# A nanobody against fibrillarin from Thermogymnomonas acidicola

The starting design was a 120-residue nanobody (VHH) directed at the rRNA 2'-O-methyltransferase fibrillarin from Thermogymnomonas acidicola. All structures and binding effects described here were computed, not measured.

Target sequence: MPVYGETFRRSGSRLMREWVARRSKLATAILKGFRGLPAGLGEMLYLGASTGTTVSHLSDIYPRSRIFAVEVALEPFSRLLRLAERRSNIYPVLDDASFPERYSFFLEAPDLIYQDISQRNQVQIFMWNADHFDSVREAIFILKATSINSREKPQRVLERAITEFEGSGWKVLNVIDLSPNARNNYLMHLRR

Starting nanobody: DVQLVESGGGLVQAGGSLGLSCAASGTIGNIYREGWYRQAPGKQREMVATSFNGKIKIYADSAKGRFTISRDNAKNTVYLQMNSLKPEDTAVYYCNYVIYEGYYDFEDYWGQGTQVTVSS

Predicted structure:
């Protein structure tokens, strides 16, 4: 069943959903050589789930993992809820990622944070969640440079973010430019 | 195990240029991230230049416009070209690789360092 206008592709006897890179930043990154999806997960904390485009593919990849999909906006959340009704491993959470204490009781011990939010303080929001969920050793962070500072060159914003992550005990293993599909956005692979 | 060997350090007068290289021994996987760091006496190690997949290159403010990081994939060697050198650039320079070894295996390697001394 399509989720966001994607097509299906048959591979042998299996019907497979095709990722549309224009609609998923993670798909864009994978096409550009991203290799940071672990072989297995218990729990994923997904911050900024929106309508669930990327979450739907993660649900397919990790069918036995619990994906806690946090979204603050009601309109995209309603679509996320409909997706979760059909996908038992998606746990939608209507809340603000700035306040991890409000939703932490749903999770046991997340293995990975995936963050794709547009707020100016997105790096700080990540740090609050990472500090709260000390089980997390891996993260996939979508840096939205223009959302942080529209007056600066995106590369300068990226440089400061790298310094901030590495000064806080996170190693930046990789950075992938998501242009042109997501201009001024970077996927950052973090490990501690 | 992979070993990283820096070379090209030495003594140079202010305003001069120096090229550092960092060769990896043995067969290695894909270099995911390469970088140059330095440590002056009494100071903490600091990033000078970092490159992701040879495409995104990040420089410390002190290095911008003067230093260039590059890679020769055929030789598994990373270079730092340093121009317009200043006495403040005097430090031990270290290379660092993050290498993807396959099967979600990422390994972090450091060289032993090479001394760069810039005289006034």
């Amino acid at each position: 069943m399509p989720v966001y206008g994607e097509t299906f592709r048959r591979s042998g006897s299996r019907l497979m959903r095709e990722w549309v890179a224009r609609r998923s930043k993670l798909a864009t990154a994978i096409l550009k050589g991203f290799r940071g999806l672990p072989a297995g997960l218990g729990e994923m904390l997904y911050l900024g789930a929106s309508t669930g485009t990327t979450v739907s593919h993660l649900s397919d990849i990790y069918p036995r993992s619990r994906i806690f999909a946090v979204e603050v906006a009601l309109e995209p959340f309603s679509r996320l809820l409909r997706l979760a009704e059909r996908r038992s491993n998606i746990y939608p959470v209507l809340d603000d990622a700035s306040f991890p204490e409000r939703y932490s009781f749903f999770l046991e011990a997340p293995d990975l944070i995936y963050q794709d939010i547009s707020q100016r303080n997105q790096v700080q929001i990540f740090m609050w969640n990472a500090d709260h969920f000390d089980s997390v050793r891996e993260a996939i962070f979508i840096l939205k440079a223009t959302s942080i500072n529209s007056r600066e060159k995106p590369q300068r914003v990226l440089e400061r973010a790298i310094t901030e992550f590495e000064g806080s005990g996170w190693k930046v293993l990789n950075v992938i430019d998501l242009s042109p599909n997501a201009r001024n956005n970077y996927l950052m692979h973090l490990r501690r | 195990d992979v070993q990283l060997v820096e070379s090209g350090g030495g003594l140079v007068q202010a305003g001069g240029s120096l090229g550092l290289s960092c060769a990896a021994s043995g067969t290695i996987g894909n270099i995911y991230r390469e970088g140059w760091y330095r440590q002056a006496p009494g100071k903490q190690r600091e990033m000078v230049a970092t490159s992701f997949n040879g495409k995104i290159k990040i420089y410390a403010d002190s290095a911008k416009g003067r230093f260039t990081i590059s890679r020769d994939n055929a030789k598994n060697t990373v270079y730092l070209q340093m121009n317009s050198l200043k006495p403040e650039d005097t430090a031990v320079y270290y290379c660092n690789y993050v290498i993807y070894e396959g099967y979600y295996d990422f390994e972090d390697y450091w060289g032993q360092g090479t001394q760069v001394t810039v005289s006034s």

Residues are numbered sequentially along each chain, not by an antibody scheme.

The nanobody sat across a target helix, the neighbouring strands and a loop. In CDR1, Tyr32 lay against target Leu173 and Asn174, while Arg33 formed a salt bridge with target Glu166. CDR2 laid Phe52, Ile56 and Ile58 over a largely hydrophobic patch including target Ile162, Val172 and Val175. In CDR3, Tyr100, Tyr104 and Phe106 covered the target loop from Arg35 to Pro38, and Asp108 paired with target Lys171.

## CDR3 and the aromatic contacts

Variant Asp108Glu was predicted to be an improved binder and became the best design so far. Both acids formed a salt bridge with target Lys171, and binder Tyr32 gained contact with target His189. The longer glutamate may have reached the lysine more easily, but the contacts did not clearly explain the gain.

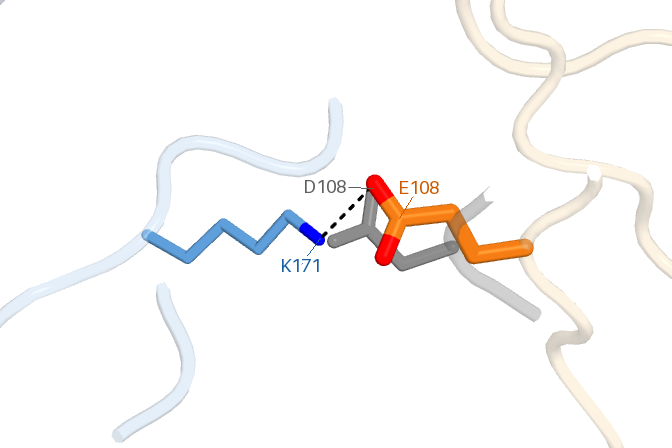
Asp108Glu beside target Lys171, with the old side chain in gray, the new one in orange and the target residue in blue. Only one of the repeated predictions is pictured each time, with dashes for its possible hydrogen bonds; some don't hold up in repeat predictions, and the text doesn't count them.

There was reason to expect that Tyr32Leu, Phe52Met, Ile56Val and Tyr104Ser together made binding much weaker. No reliable bound arrangement emerged, and the set was dropped. It removed aromatic rings from all three CDRs, including that of Tyr104, which had rested on target Gly36, Leu37 and Pro38 and hydrogen-bonded to target Glu138. Lost packing was a plausible cause, though no single mutation could be blamed.

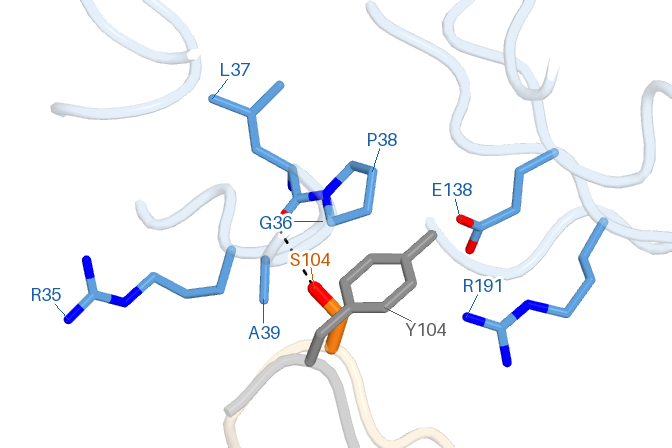
Tyr104Ser with target Gly36, Leu37, Pro38 and Glu138.

## CDR1 and the helix-facing side of CDR2

Tyr32Thr was made next. The predicted outcome was an improvement, and the mutation was kept. Tyrosine had stretched across target Arg35, Leu173, Asn174 and His189, whereas threonine touched Asn174 and hydrogen-bonded to the Leu173 backbone. A compact side chain apparently suited this spot beside the strand, despite covering less of the target.

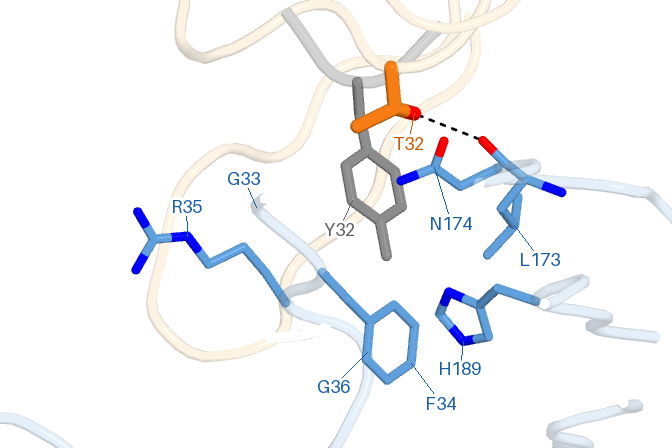
Tyr32Thr with target Arg35, Leu173, Asn174 and His189.

The variant combining Asn30Arg, Thr32Ile, Ile58Val and Glu107Asn was modelled as an improved binder, and all four mutations were carried forward. Arg30 reached the backbone of target Gly33, although this put it near the like charge of target Arg35. Ile32 gave up the threonine's hydrogen bond but stayed against target Asn174, Val58 added contact with target Leu158, and position 107 still had no lasting partner. Elsewhere, binder Tyr37 gained hydrogen bonds to target Glu166 and Lys171, while binder Phe106 lost some packing. The credit could not be divided among the mutations.

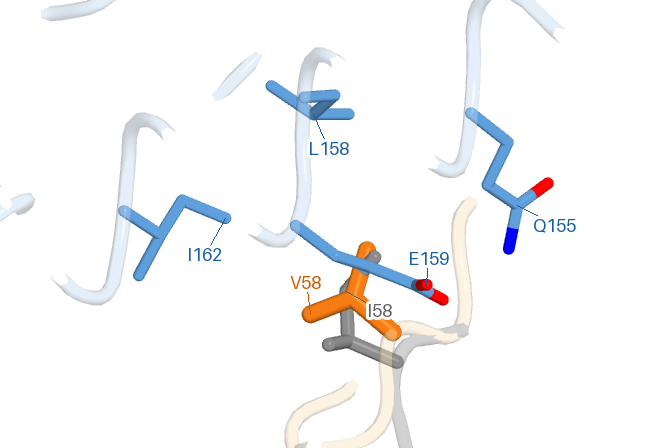
Ile58Val with target Gln155, Leu158, Glu159 and Ile162.

Val58His, Tyr59Arg and Val98Ile together were expected to weaken binding greatly and were not kept. The nanobody could no longer be placed with confidence. Val58 had fitted against the target helix, the Tyr59 backbone had bonded to target Glu159, and Val98 had touched target Leu173. A larger, polar histidine may have fitted the helix poorly, but the other mutations could also have been responsible.

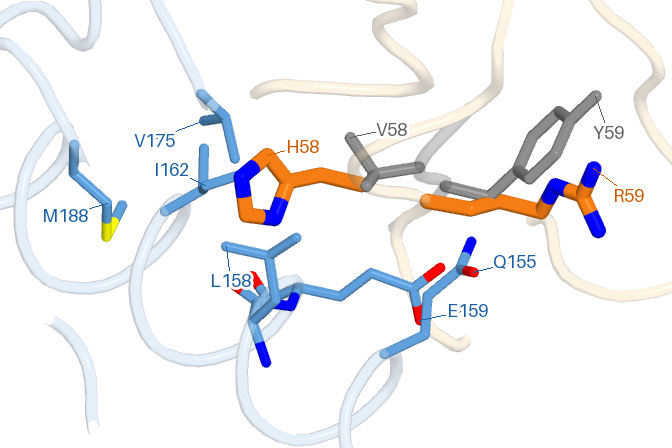
Val58His and Tyr59Arg laid onto the earlier design's pose, with target Leu158, Glu159 and Ile162.

Tyr59Asn was made alone, and the computed outcome was a steep decline, so tyrosine stayed. The nanobody shifted, and the backbone hydrogen bond from position 59 to target Glu159 disappeared. So did the links from binder Lys64 to target Glu159, binder Val58 to target Leu158, and binder Asn53 to the target Val175 backbone. Since Tyr59 had bonded through its main chain, its ring probably helped indirectly, by holding this stretch of CDR2 in shape.

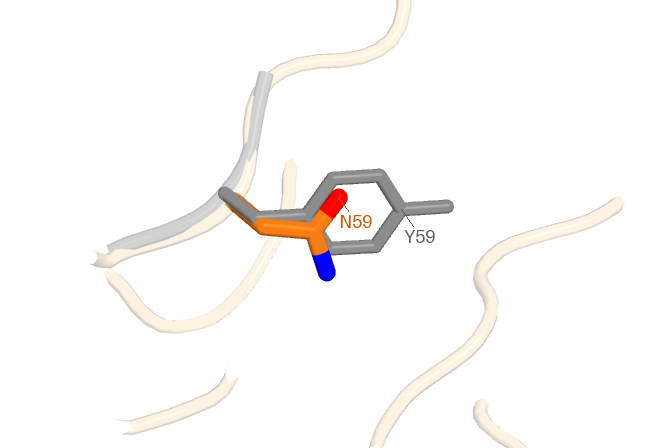
Tyr59Asn, with the old binder laid onto the new pose.

The variant carrying Arg33Tyr, Asn53Ala, Ile56His and Tyr59Phe was predicted to be a severely compromised binder. It yielded no dependable complex and was discarded. The mutations removed the charge that had paired with target Glu166 and the amide that had bonded to target Asn174 and Val175. They also put a polar ring where Ile56 had lain against target Val175 and Tyr186. Any of these could have contributed.

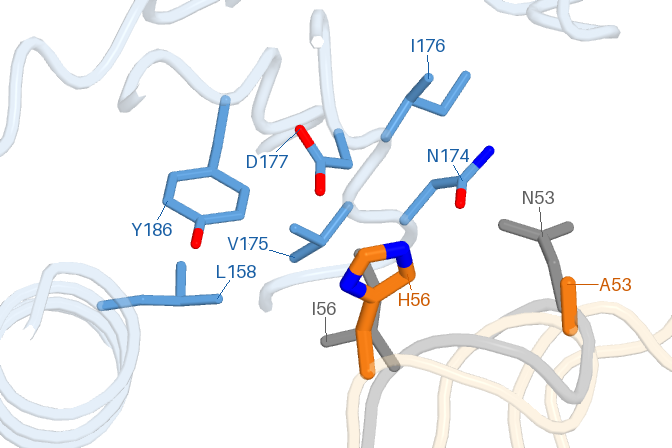
Ile56His and Asn53Ala laid onto the earlier design's pose, with target Asn174, Val175, Asp177 and Tyr186.

## The rim and centre of the interface

There was reason to expect that Tyr103Asp made binding neither stronger nor weaker, and the best design so far stayed unchanged. Neither side chain at this CDR3 position kept up a contact with the target, which probably explained the tolerance for such different chemistry.

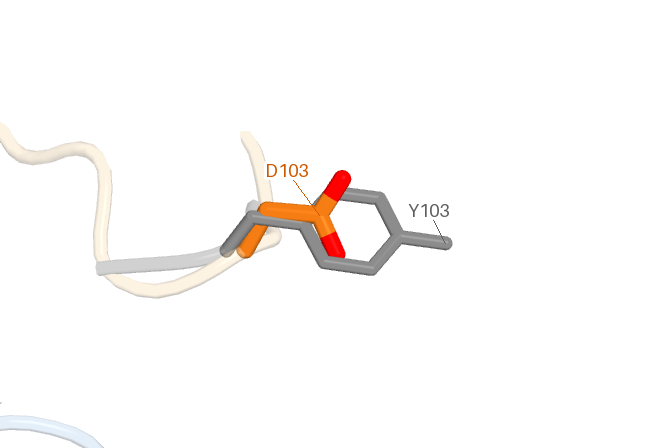
Tyr103Asp, with no target residue near enough to be drawn.

Ile32Tyr, Arg33Lys and Val58Ile were introduced together. The predicted outcome was a large decline, and none was kept. Tyr32 reached target Gly33 and Arg35, Lys33 retained the bonds to target Glu166 and Val172, and Ile58 touched the same helix residues as valine. However, binder Arg30 lost its hydrogen bond to target Gly33, and binder Tyr37 lost its bond to target Lys171 and its packing against Glu166. The cost may therefore have come from disturbing neighbouring residues.

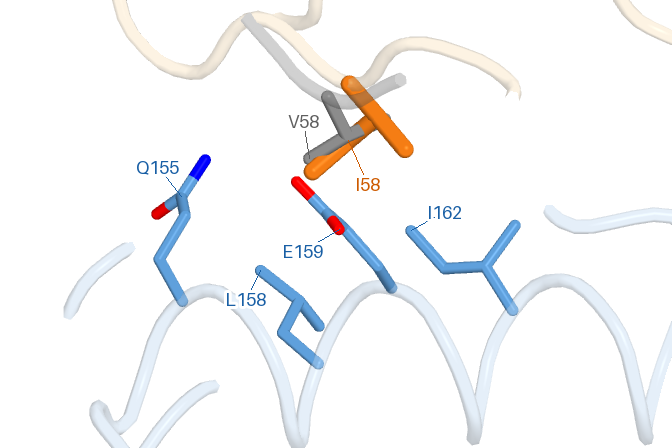
Val58Ile with target Gln155, Leu158, Glu159 and Ile162.

The variant with Asn53Leu, Lys57Ser and Tyr59Glu was computed to be a far poorer binder and was set aside. Its position on the target was left uncertain. All three original residues had hydrogen-bonded to the target: Asn53 to Asn174 and Val175, and the backbones of Lys57 and Tyr59 to Gln155 and Glu159. Leucine could not replace an amide's bonds, and the new glutamate may have been repelled by target Glu159.

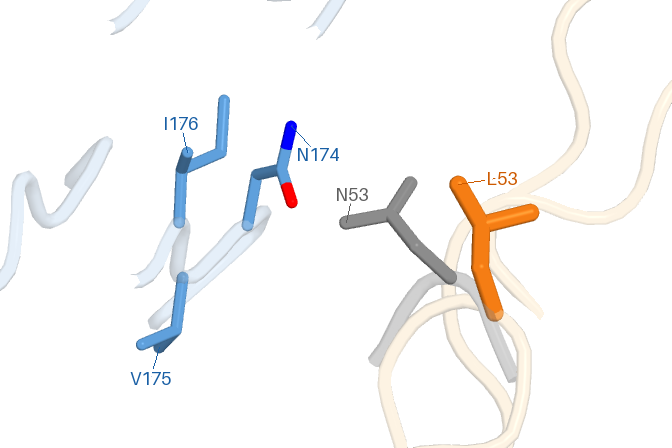
Asn53Leu laid onto the earlier design's pose, with target Asn174, Val175 and Ile176.

Arg33Val, Lys57Ser, Val58Lys and Phe106Asn together were expected to make binding much weaker. They gave no trustworthy binding mode and were dropped. The set removed the partner of target Glu166, placed a charge at the site facing target Leu158 and Ile162, and took away the ring that had covered target Arg35, Gly36 and His189. These effects could not be separated.

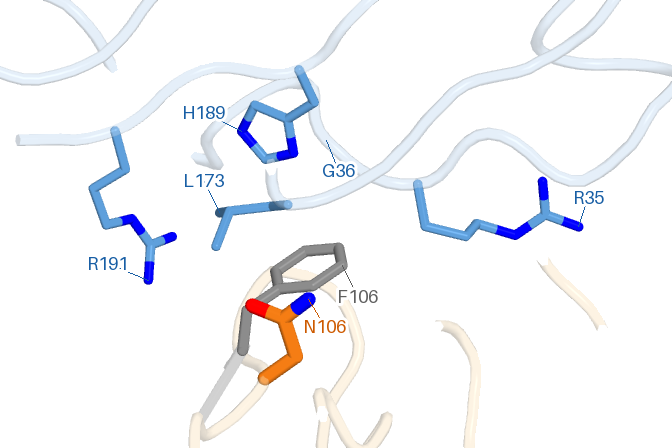
Phe106Asn laid onto the earlier design's pose, with target Arg35, Gly36, His189 and Arg191.

## Along the target strand

The single mutation Phe52Gln brought a sharp decline in predicted binding and was rejected. No convincing complex was found. Phenylalanine had sat between the target's helix and strand, against Ile162, Val172, Asn174 and Val175. A flexible, polar glutamine was presumably a poor substitute for a broad ring on this mostly nonpolar surface.

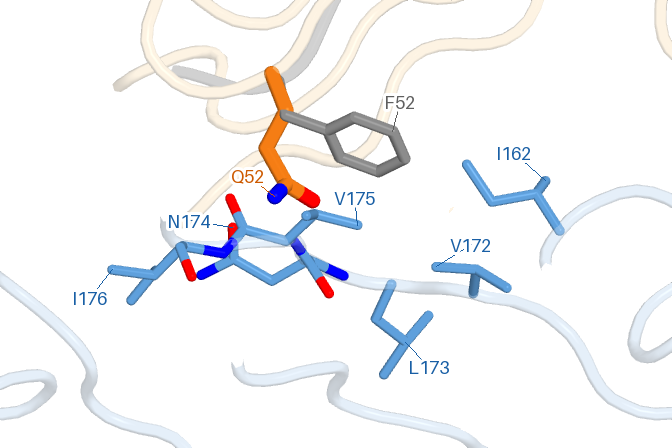
Phe52Gln laid onto the earlier design's pose, with target Ile162, Val172, Asn174 and Val175.

The variant combining Arg33Lys, Val58Thr and Tyr100Phe was modelled as a severely compromised binder and was not kept. Although each mutation was conservative, the nanobody had no well-defined placement. Lysine offered fewer hydrogen-bond donors toward target Glu166 and Val172, threonine brought a hydroxyl toward target Leu158 and Ile162, and phenylalanine removed one from the ring beside target Arg35. Which mattered most remained unresolved.

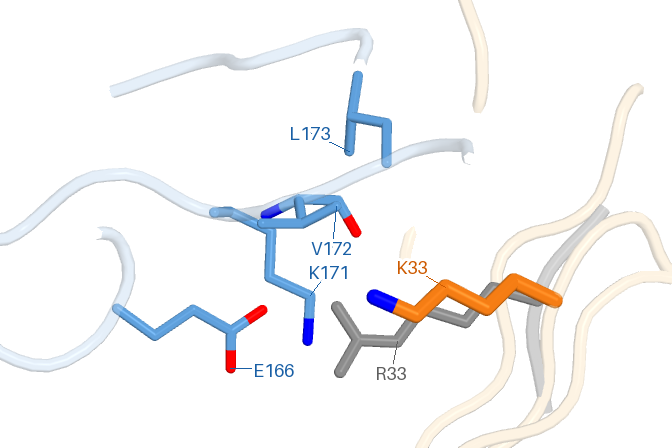
Arg33Lys laid onto the earlier design's pose, with target Glu166, Lys171 and Val172.

There was reason to expect that Asn53Leu alone made binding far weaker, so asparagine stayed. The variant could not be reliably positioned on the target. Leucine is similar in size to asparagine, which suggested that the hydrogen bonds to target Asn174 and the Val175 backbone were what mattered. This mutation could have been enough to account for the earlier triple variant that contained it.

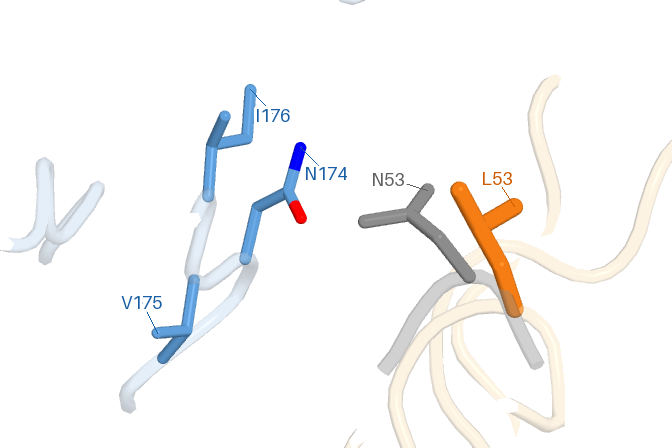
Asn53Leu on its own, laid onto the earlier design's pose beside target Asn174, Val175 and Ile176.

Arg33Asn was then made. The computed outcome was a decline, and arginine was retained. Asparagine hydrogen-bonded to the backbone of target Leu173, but the salt bridge to target Glu166 and the bond to the target Val172 backbone were gone. A short, neutral side chain apparently could not link helix and strand as arginine had.

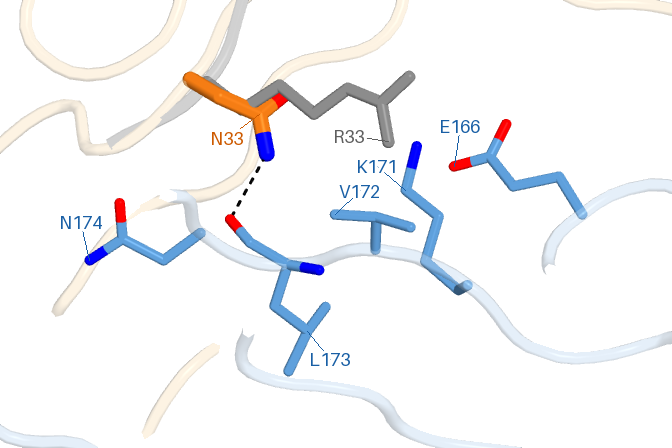
Arg33Asn with target Glu166, Lys171, Val172 and Leu173.

## Around target Arg35 and Lys171

The variant with Lys57Asn, Tyr100Asp and Tyr103Asp was predicted to be an improved binder and became the best design so far. Asp100 formed a salt bridge with target Arg35, where tyrosine had only leaned against it, and binder Arg30 now touched that arginine too. Asn57 preserved the backbone bond to target Gln155, and Asp103 had no steady partner. The new charge pair was a likely contributor, particularly as Tyr103Asp alone had changed little, but Tyr100Asp was never isolated.

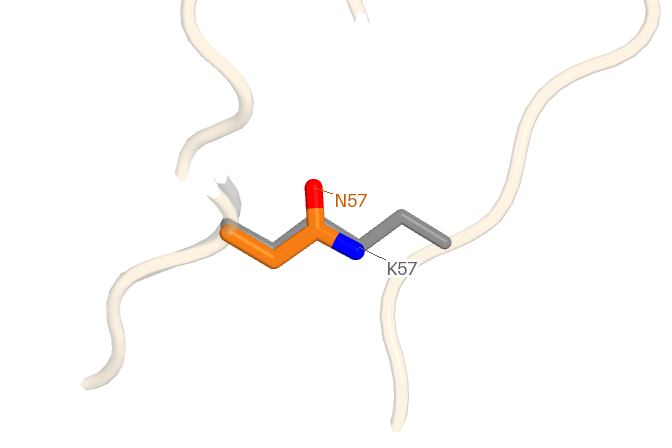
Lys57Asn, with no target residue near enough to be drawn.

Ile32Tyr was expected to make binding weaker, and isoleucine stayed. Tyrosine kept the contact with target Asn174 and added a hydrogen bond to the target Arg35 backbone, while binder Asp61 gained a salt bridge with target Arg160. Binder Arg30, however, no longer rested against Arg35. Together with Tyr32Thr, this suggested that the ring was too bulky here, whatever bonds it added.

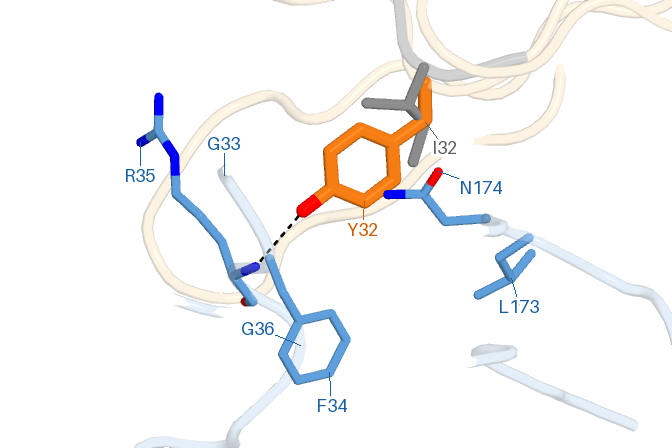
Ile32Tyr with target Gly33, Arg35, Leu173 and Asn174.

Glu108Asp restored the original residue. The predicted outcome was essentially no change, and glutamate was kept. Glu108 had by then been touching target Lys171 without a salt bridge; aspartate regained the bridge, but binder Tyr37 lost its hydrogen bond to the same lysine. These effects may have cancelled, and the earlier advantage of glutamate seemed to depend on its surroundings.

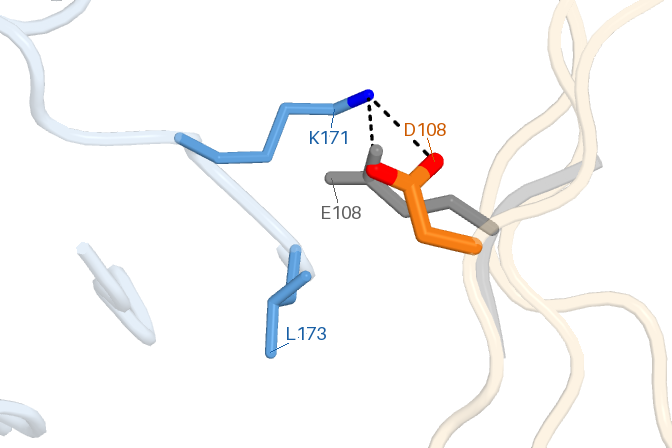
Glu108Asp with target Lys171 and Leu173.

## The whole interface

The best design overall came from the variant that added Lys57Asn, Tyr100Asp and Tyr103Asp. Relative to the start it also carried Asn30Arg, Tyr32Ile, Ile58Val, Glu107Asn and Asp108Glu. It was predicted to bind far better than the starting nanobody, with a confidently modelled interface.

Final nanobody: DVQLVESGGGLVQAGGSLGLSCAASGTIGRIIREGWYRQAPGKQREMVATSFNGKINVYADSAKGRFTISRDNAKNTVYLQMNSLKPEDTAVYYCNYVIDEGDYDFNEYWGQGTQVTVSS

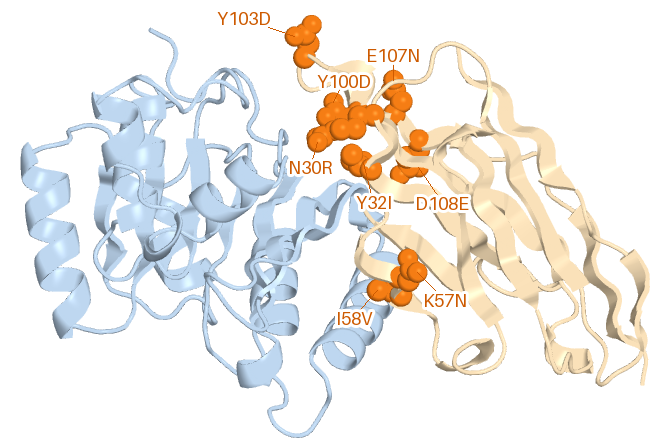
The final complex, with the target in pale blue, the binder in pale orange and the side chains that differ from the start as orange spheres.

The predictions favored a binder that met the target's helix and strand with both nonpolar packing and well-placed polar bonds. Single mutations gave the clearest support to four binder residues: aromatic Phe52 on the hydrophobic patch, the Asn53 amide against the strand, long and positive Arg33 reaching target Glu166, and Tyr59, whose backbone bonded to target Glu159. At binder position 32, the beta-branched threonine and isoleucine were each preferred to tyrosine.

Support was less direct for the binder's nonpolar Ile56 and Val58, its aromatic Tyr104 and Phe106 over the target loop, and its Arg30 and Asp100 near target Arg35, because these positions changed only in combinations. Either acid served at binder position 108 in the final setting, and position 103 accepted tyrosine or aspartate. The predictions argued against making position 52 polar, making position 53 hydrophobic, putting a short neutral residue at 33 or 59, or returning a bulky ring to 32. They also counselled caution with lysine at 33, since both combinations containing it fared far worse.